Researcher: The target is the cell wall protein PhiA from Mycosphaerellaceae: MLLQTLLALTPLALASAIPQAPNTAIPTFGDRFGITATGPGITNIDLRAQAGRLYIGGPQTPHCENAARQDFATFVRYSDKTLYLFKYGPPPQQVWVDASGMGQGITGYANVDGNSTAPRNASWGAWEVDEGTGEVSFEGVGAKACPTGEEGRWSLWFSESEMPGWQSGCVDVGLRAYAAPARVACEYTTE

The starting antibody Fv, numbered sequentially along each chain, is: VH: EVQLQQSGAELARPGASVKLSCKASGYTFTDYPIQWVKQRPGQGLEWIGAIYPKNDASRYIQNFKGKATLTADKSSSTAYMQLSSLASEDSAVYYCARSLDTDGDYIIAYWGQGTSVTVSS VL: DIVMTQSPASLSMAIGEKVTIRCITSTDVRDDLNWYQQKPGEPPKLLISEGDTLQPGVPSRFSSSGYGTDFVFTIENMLSEDVADYYCLQYYKEPTTFGGGTKLEIK

Modelled complex:
Amino acid sequence: MLLQTLLALTPLALASAIPQAPNTAIPTFGDRFGITATGPGITNIDLRAQAGRLYIGGPQTPHCENAARQDFATFVRYSDKTLYLFKYGPPPQQVWVDASGMGQGITGYANVDGNSTAPRNASWGAWEVDEGTGEVSFEGVGAKACPTGEEGRWSLWFSESEMPGWQSGCVDVGLRAYAAPARVACEYTTE
Amino acid sequence: EVQLQQSGAELARPGASVKLSCKASGYTFTDYPIQWVKQRPGQGLEWIGAIYPKNDASRYIQNFKGKATLTADKSSSTAYMQLSSLASEDSAVYYCARSLDTDGDYIIAYWGQGTSVTVSS
Amino acid sequence: DIVMTQSPASLSMAIGEKVTIRCITSTDVRDDLNWYQQKPGEPPKLLISEGDTLQPGVPSRFSSSGYGTDFVFTIENMLSEDVADYYCLQYYKEPTTFGGGTKLEIK
């Protein structure tokens, strides 16, 4: 009686913690997807969303469906070149880049609810995912990873500058979108 | 009460170097980039570059790469610009300036009084 | 680099007249455009930021409008104290660049 319930199920719990995409397909519009970054010292690390900013690696504390724990941010994009975090219900959480001299390519997200915390010069609708490679870019500009002072965590920037945001130690990264249809909706922190 | 006090006039010979100073007061020096601007007599304003004292990151317009070197001393709240290999076209007034706001704002708002550099053969 | 074409290069106006100065950018700068006034022997003074925002203490006879590549700076009812050089500056894209300036004189 006691043997039938316990032993076969626990080995599979490890699969839920592995950051492997079972589907490497390039997402299309409306698909749920993840984004990984690869560059010097950075190997296939998922983007995270925390406190209104996008990071490569490091912590996030979203509130997800079914109390799911996710060590990655999930996105959806649309044909008008907009990019959102995958969330049900209002307000939407839309991804922005401030490419002005003020923002220098700083990248974040904001609730779209009339009280946006986005910078005044934020751009919203210029996201592209290459149909052949899955490479993610903004206005044709590639991504950079900038040290945060925390090991294993970089801030995400879109800039041609070697020192976006006046930061030293930034490196070029390739961003790759991958379809993730099984991921659940989360509300990401804005503060 | 934000103040940028620049060093006095410089007279130099061709081929020499000069080092201009910009002492900041009335705010937290490391929180704002210091920008540098050139103005030749009877001519307009030309942006040279900027330095962020927090981490010594610097940026230059292409024409001033190799001509100007920007540094900062946090302990004295002073920014410096060194001009090398001076020529007659380097004769100008040089301004240091600070942005209006801490939020990564490039709105140049607070200006030093300017330092005159004269290069004479 | 973004080229800033400022016109006219010089302008003579009578007291009470309307002053119009234009700044044309070679590429889109959104509203990341400032206007500066510079009097002889003085550093430039920021008058207008973000395309149309008057700085504290700047008289309301100063204004600016525009977005993208075409900006117009206006002084309504010119006064003798407005005699100065005027510059536009874009800060949308590095390197930050100035217009060539407009010298304003009394007729």
């Amino acid at each position: 009686m006691l043997l039938q319930t316990l032993l076969a199920l626990t080995p599979l719990a490890l699969a839920s913690a592995i950051p492997q995409a079972p589907n490497t397909a390039i997402p299309t519009f409306g698909d749920r997807f993840g984004i990984t970054a690869t560059g010097p010292g950075i190997t296939n690390i998922d983007l995270r969303a925390q406190a209104g900013r996008l990071y490569i690696g490091g912590p996030q504390t979203p509130h997800c469906e079914n109390a799911a724990r996710q060590d990655f941010a999930t996105f959806v994009r649309y044909s008008d070149k907009t990019l959102y975090l995958f969330k049900y219900g209002p307000p939407p959480q839309q991804v922005w880049v401030d490419a002005s001299g003020m923002g220098q390519g700083i990248t974040g997200y904001a609730n779209v609810d009339g009280n946006s915390t986005a910078p005044r010069n934020a751009s919203w609708g210029a996201w592209e995912v290459d149909e052949g490679t899955g490479e993610v870019s903004f206005e044709g500009v590639g991504a950079k990873a900038c040290p945060t002072g925390e090991e294993g965590r970089w801030s995400l920037w879109f800039s041609e500058s070697e020192m976006p945001g006046w930061q030293s130690g930034c490196v070029d990264v390739g961003l790759r979108a991958y379809a993730a249809p099984a991921r659940v909706a989360c509300e990401y922190t804005t503060e | 009460e934000v103040q940028l006090q620049q060093s006095g006039a410089e007279l130099a010979r061709p081929g020499a170097s000069v080092k201009l100073s910009c002492k900041a007061s009335g705010y937290t020096f490391t929180d704002y980039p210091i920008q540098w601007v050139k103005q030749r007599p009877g001519q307009g304003l030309e942006w040279i570059g900027a330095i962020y004292p927090k981490n010594d990151a610097s940026r230059y317009i292409q024409n001033f790469k190799g001509k100007a070197t920007l540094t900062a001393d946090k302990s004295s709240s002073t920014a410096y610009m060194q001009l090398s290999s001076l020529a007659s076209e380097d004769s100008a007034v040089y301004y240091c300036a600070r942005s209006l706001d801490t939020d990564g704002d490039y709105i140049i708002a607070y200006w030093g009084q300017g330092t005159s550099v004269t290069v004479s053969s | 680099d973004i080229v800033m074409t400022q016109s006219p290069a010089s302008l003579s106006m009578a007291i009470g007249e309307k002053v119009t100065i234009r700044c044309i950018t070679s590429t889109d700068v959104r509203d990341d455009l400032n206007w500066y006034q510079q009097k002889p022997g003085e550093p430039p003074k920021l008058l207008i930021s973000e395309g149309d925002t008057l700085q504290p203490g700047v008289p309301s006879r100063f204004s600016s409008s525009g977005y993208g590549t075409d900006f117009v700076f206006t002084i309504e009812n010119m006064l003798s104290e407005d005699v100065a050089d005027y510059y536009c500056l874009q800060y949308y894209k590095e390197p930050t660049t100035f217009g060539g300036g407009t010298k304003l004189e009394i007729k």

Modeller: Every structure here, and every gain, loss or tie, is a computed estimate rather than a measurement.

Researcher: What does heavy-chain G104D, in CDR-H3, do?

Modeller: It gives a predicted gain and becomes the running best. Glycine only grazes target M102, whereas aspartate rests against it, so the benefit may come from having a side chain there.

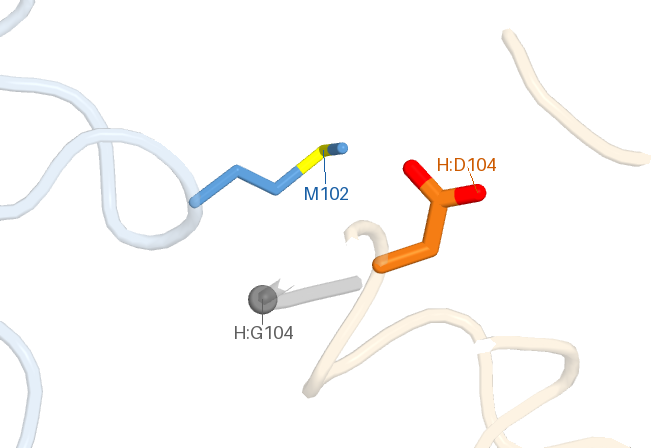
Heavy-chain G104D beside target M102, with the old binder laid onto the new pose, the old residue gray, the new orange and the target blue. The close-ups each come from a single predicted structure, whose polar contacts are dashed; only those that persist from model to model count as bonds in the text.

Researcher: And heavy-chain P33L, in CDR-H1?

Modeller: It ranks higher and is kept. Both residues lie against target W166, but leucine may fit the indole ring better. Elsewhere, heavy-chain Y106 gains a hydrogen bond to W166, while light-chain R30 loses one to target S123.

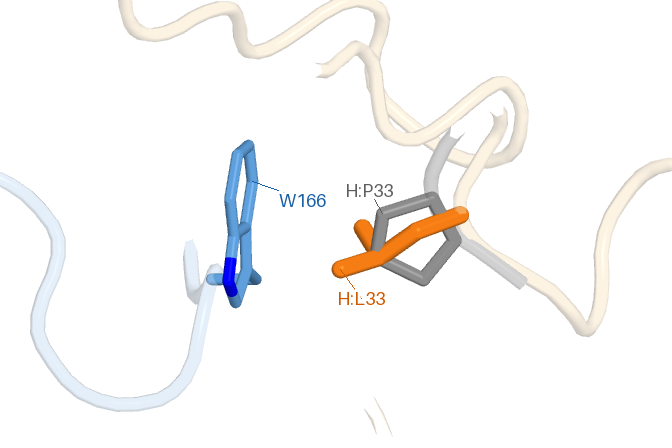
Heavy-chain P33L beside target W166.

Researcher: What about heavy-chain K54P, in CDR-H2?

Modeller: The predicted effect is neutral, so lysine stays. Neither residue holds a steady contact with the target. Heavy-chain Y106 loses its hydrogen bond to target W166 at no evident cost.

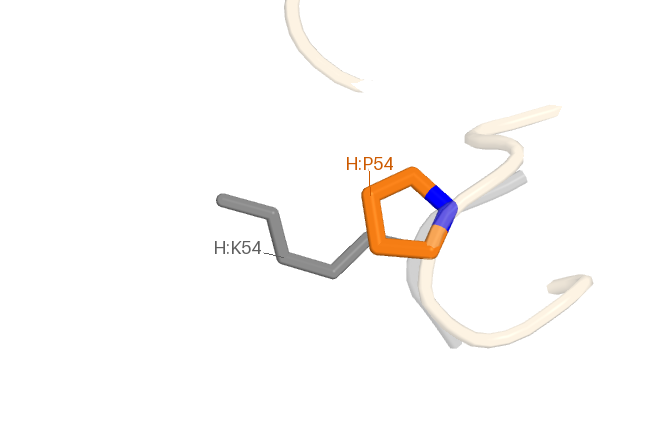
Heavy-chain K54P, with no target residue near enough to draw.

Researcher: How does heavy-chain Y106F, in CDR-H3, fare?

Modeller: The modelled interaction gets weaker, and tyrosine stays. Phenylalanine lies against target G101 and W166 but lacks the hydroxyl for hydrogen bonding to W166, while light-chain R30 gains a bond to the target N121 backbone. The hydroxyl may matter, though the previous variant lost that W166 bond harmlessly.

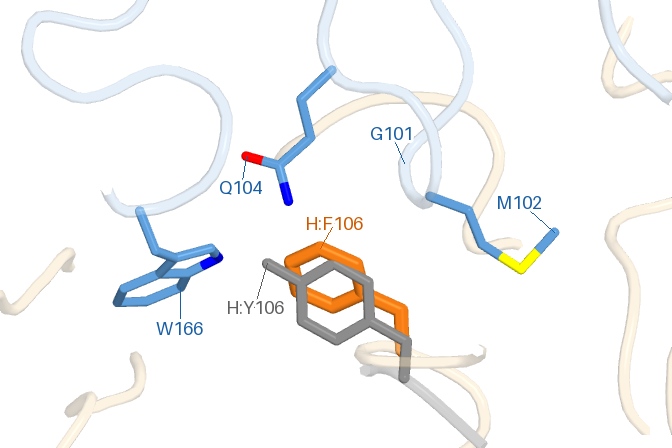
Heavy-chain Y106F with target G101, M102, Q104 and W166.

Researcher: What happens with heavy-chain L33S/R59Y/D105N?

Modeller: A large predicted loss, so the variant is dropped. In the running best, L33 and R59 press on target W166, R59 hydrogen-bonds to target Q104 and the M163 backbone, and D105 sits loosely near target M102, Q104 and W166. The variant has no reliable pose, and no single replacement can be blamed.

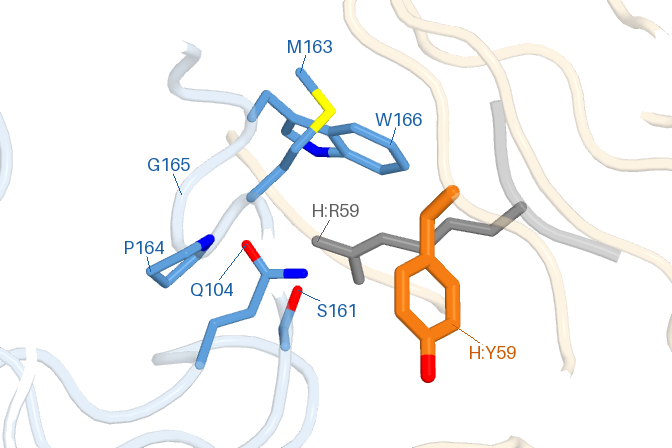
Heavy-chain R59Y with target Q104, M163 and W166.

Researcher: And heavy-chain N55D/D103S/D104N?

Modeller: The calculation strongly disfavors it, and it is discarded. N55 in CDR-H2 hydrogen-bonds to the target W166 backbone, whereas aspartate merely brushes that residue. Positions 103 and 104 meet target M102 much as before, and new contacts from heavy-chain R59 and light-chain R30 do not compensate. Losing asparagine's amide donor is a plausible cause, but that replacement is not isolated.

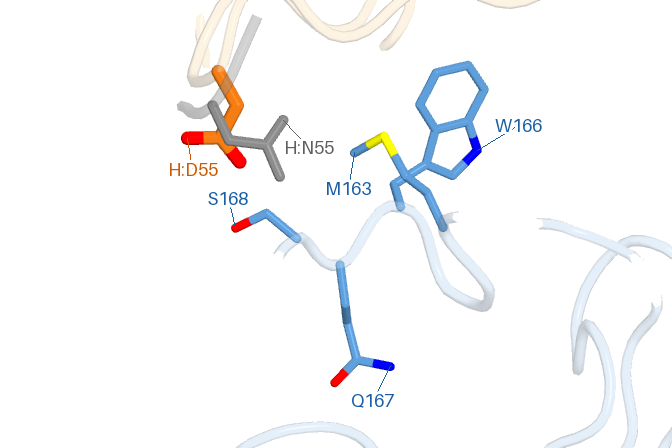
Heavy-chain N55D with target M163, W166, Q167 and S168.

Researcher: What does light-chain Y91G, in CDR-L3, do?

Modeller: It ranks far lower, so tyrosine stays. The ring lies against target M102, which glycine scarcely reaches, probably leaving a gap beside the methionine. Heavy-chain Y106 also loses its hydrogen bond to target W166.

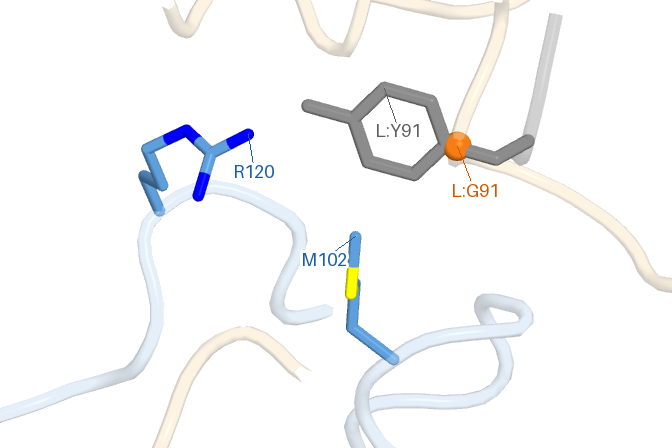
Light-chain Y91G with target M102 and R120.

Researcher: How about heavy-chain D105W, in CDR-H3?

Modeller: The modelled interaction gets much stronger, making this the running best. Aspartate only skims target M102, Q104 and W166, while tryptophan settles against M102, G165 and W166. Heavy-chain I107 now meets M102 too. A broad aromatic ring seems to suit this largely nonpolar patch better than a small charged group.

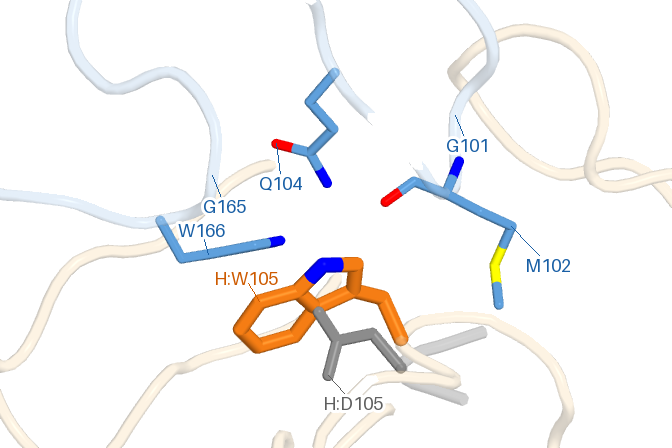
Heavy-chain D105W with target M102, G165 and W166.

Researcher: And light-chain Y91L?

Modeller: It ranks about level, so the running best stands. Leucine covers target M102 as tyrosine does. Taken with the glycine result, this suggests the position needs nonpolar bulk, which need not be aromatic.

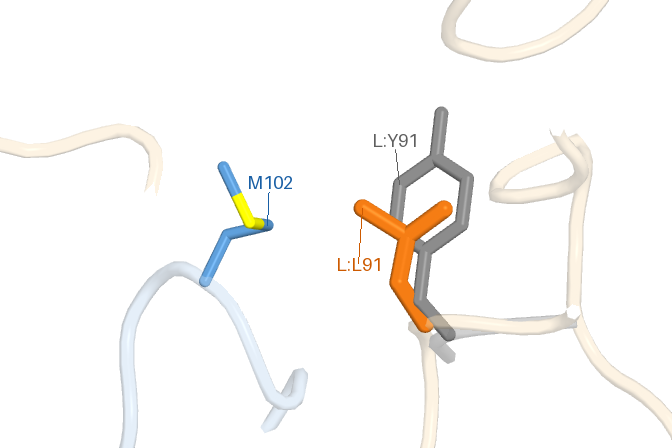
Light-chain Y91L beside target M102.

Researcher: What comes of light-chain D32L, in CDR-L1?

Modeller: There is little predicted change, and aspartate stays. Its salt bridge with target R120 and hydrogen bond to N121 give way to leucine packing against target M102 and N121. Light-chain Y91 gains a backbone hydrogen bond with target G101, while heavy-chain Y106 loses its bond to target W166. These exchanges appear to balance.

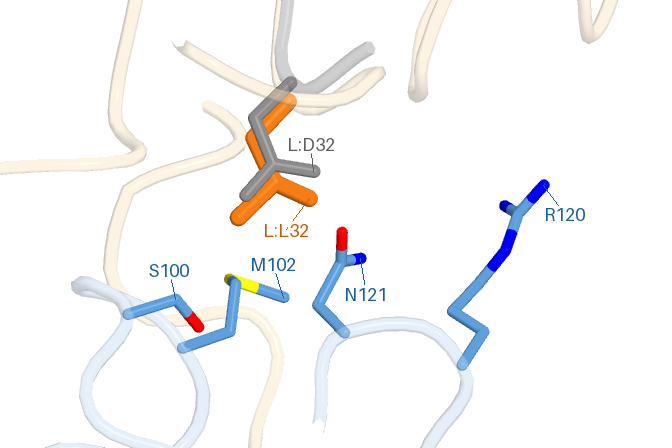
Light-chain D32L with target M102, R120 and N121.

Researcher: What about heavy-chain S58T with light-chain E50Y/T96P?

Modeller: The calculation favors the combination, and all three are carried forward. Tyrosine at light-chain 50, in CDR-L2, lies against target R120 as glutamate did, and an aromatic ring can pair well with arginine. Heavy-chain 58 still only grazes target W166, light-chain 96 has no steady contact either way, and the bond from heavy-chain Y106 to W166 is lost. The contacts do not reveal which replacement helps.

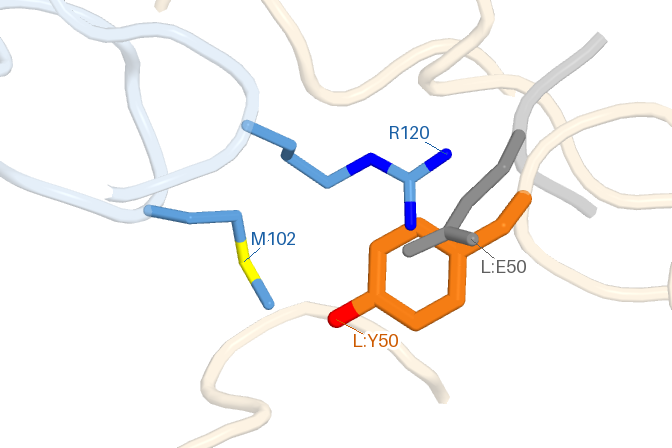
Light-chain E50Y with target M102 and R120.

Researcher: And heavy-chain T102V, in CDR-H3?

Modeller: The calculation is essentially indifferent, so threonine stays. Neither of these similarly shaped side chains engages the target steadily.

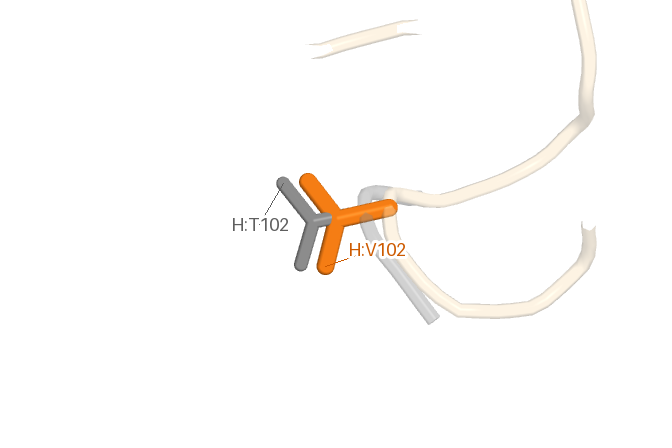
Heavy-chain T102V, with no target residue near enough to draw.

Researcher: How does heavy-chain Y52L, in CDR-H2, compare?

Modeller: It ranks about the same and is not adopted. Leucine takes over tyrosine's contact with target W166, and heavy-chain W105 picks up contact with target G165. Either kind of hydrophobic surface seems adequate here.

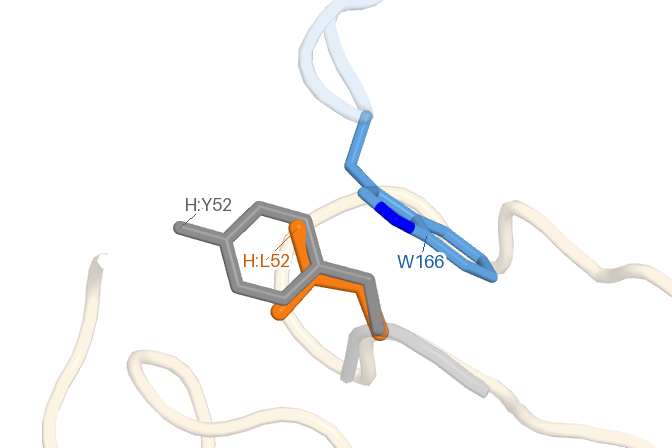
Heavy-chain Y52L beside target W166.

Researcher: What does heavy-chain R59K, in CDR-H2, do?

Modeller: The modelled interaction hardly changes, so arginine stays. Lysine keeps the hydrogen bonds to target Q104 and the M163 backbone, still lies along W166, and also packs against M163. Heavy-chain Y106 regains its bond to W166, while heavy-chain D104 loses its packing on target M102. Either long, positively charged donor apparently serves.

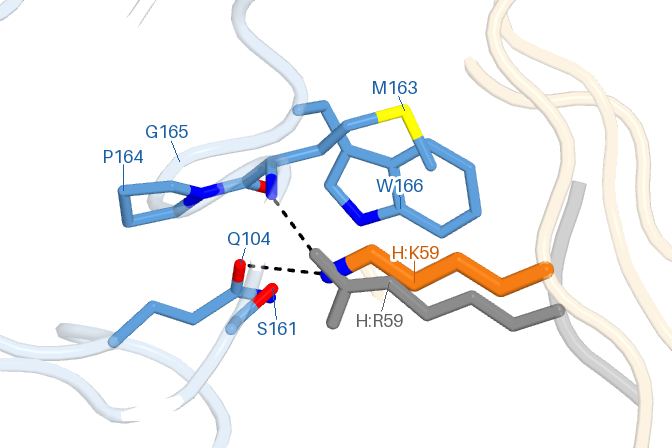
Heavy-chain R59K with target Q104, M163 and W166.

Researcher: And heavy-chain R59F/Y106E with light-chain Y50I?

Modeller: The predicted effect is strongly negative, and none is kept. Phenylalanine cannot supply R59's side-chain hydrogen bonds, glutamate brings charge where Y106 covers target G101, M102 and W166, and isoleucine removes the ring beside target R120. Any of these could contribute, but with no dependable pose the new contacts are unknown.

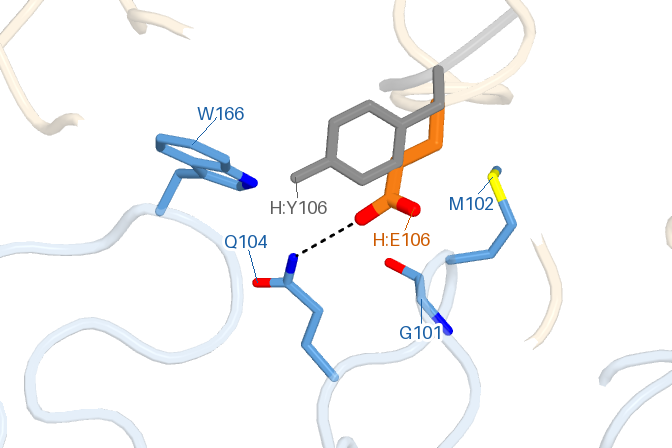
Heavy-chain Y106E with target G101, M102, Q104 and W166.

Researcher: What happens with heavy-chain W105D?

Modeller: It is a predicted loss, so tryptophan stays. Aspartate hardly reaches target M102 and W166, which tryptophan covers, and heavy-chain Y106 loses its packing against W166 as well. The reversal supports the value of a large ring here.

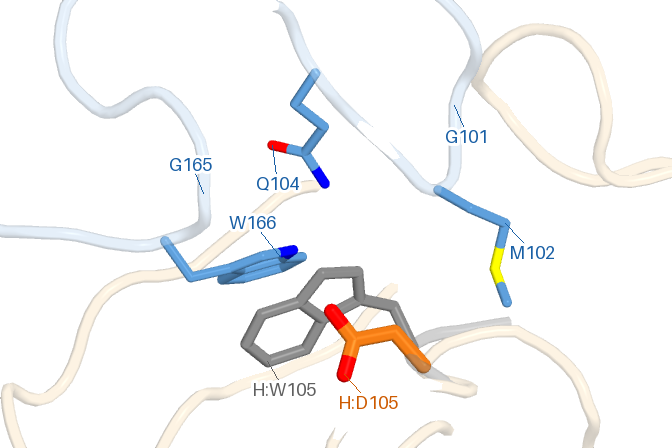
Heavy-chain W105D with target M102, G165 and W166.

Researcher: And heavy-chain A57G, in CDR-H2?

Modeller: The ranking barely moves, and alanine stays. Its methyl group meets target M163 and W166, which glycine only brushes, so that contact seems to contribute little.

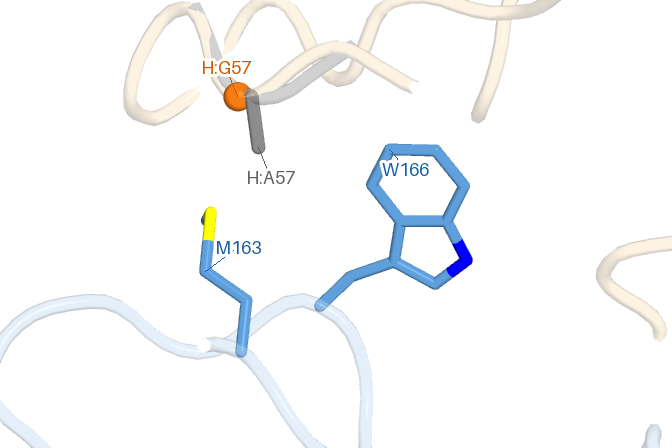
Heavy-chain A57G with target M163 and W166.

Researcher: Which design comes out best overall?

Modeller: The one carrying heavy-chain P33L/S58T/G104D/D105W and light-chain E50Y/T96P. It ranks far higher than the start, and its predicted interface is confident. Its sequence is: VH: EVQLQQSGAELARPGASVKLSCKASGYTFTDYLIQWVKQRPGQGLEWIGAIYPKNDATRYIQNFKGKATLTADKSSSTAYMQLSSLASEDSAVYYCARSLDTDDWYIIAYWGQGTSVTVSS VL: DIVMTQSPASLSMAIGEKVTIRCITSTDVRDDLNWYQQKPGEPPKLLISYGDTLQPGVPSRFSSSGYGTDFVFTIENMLSEDVADYYCLQYYKEPPTFGGGTKLEIK

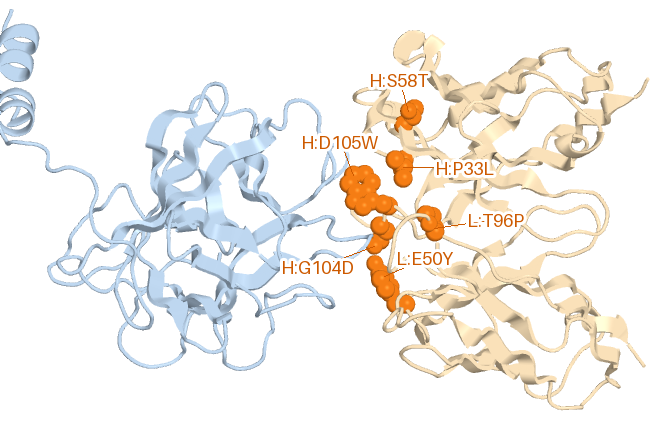
The whole final complex, with the target pale blue, the binder pale orange and the side chains that differ from the start as orange spheres.

Researcher: What does this target want from a binder?

Modeller: The predictions favor nonpolar cover for two target loop residues, M102 and W166. Heavy-chain W105 and Y106 span both, and they prefer tryptophan to aspartate and tyrosine to phenylalanine, respectively. Around W166, leucine is favored over proline at heavy-chain 33, and tyrosine or leucine serves at 52. Around M102, aspartate is favored over glycine at heavy-chain 104, and light-chain 91 needs bulk such as tyrosine or leucine.

Polar contacts border this core. Heavy-chain N55 bonds to the target W166 backbone, and arginine or lysine at heavy-chain 59 reaches target Q104 and the M163 backbone. Light-chain D31 forms a salt bridge with target R120 and light-chain Y92 a backbone bond with target G101, though neither is varied.

The predictions argue against glycine at light-chain 91, aspartate at heavy-chain 105 and phenylalanine at heavy-chain 106. They also suggest caution with aspartate at heavy-chain 55 and aromatic rings at 59, although those appear only alongside other replacements.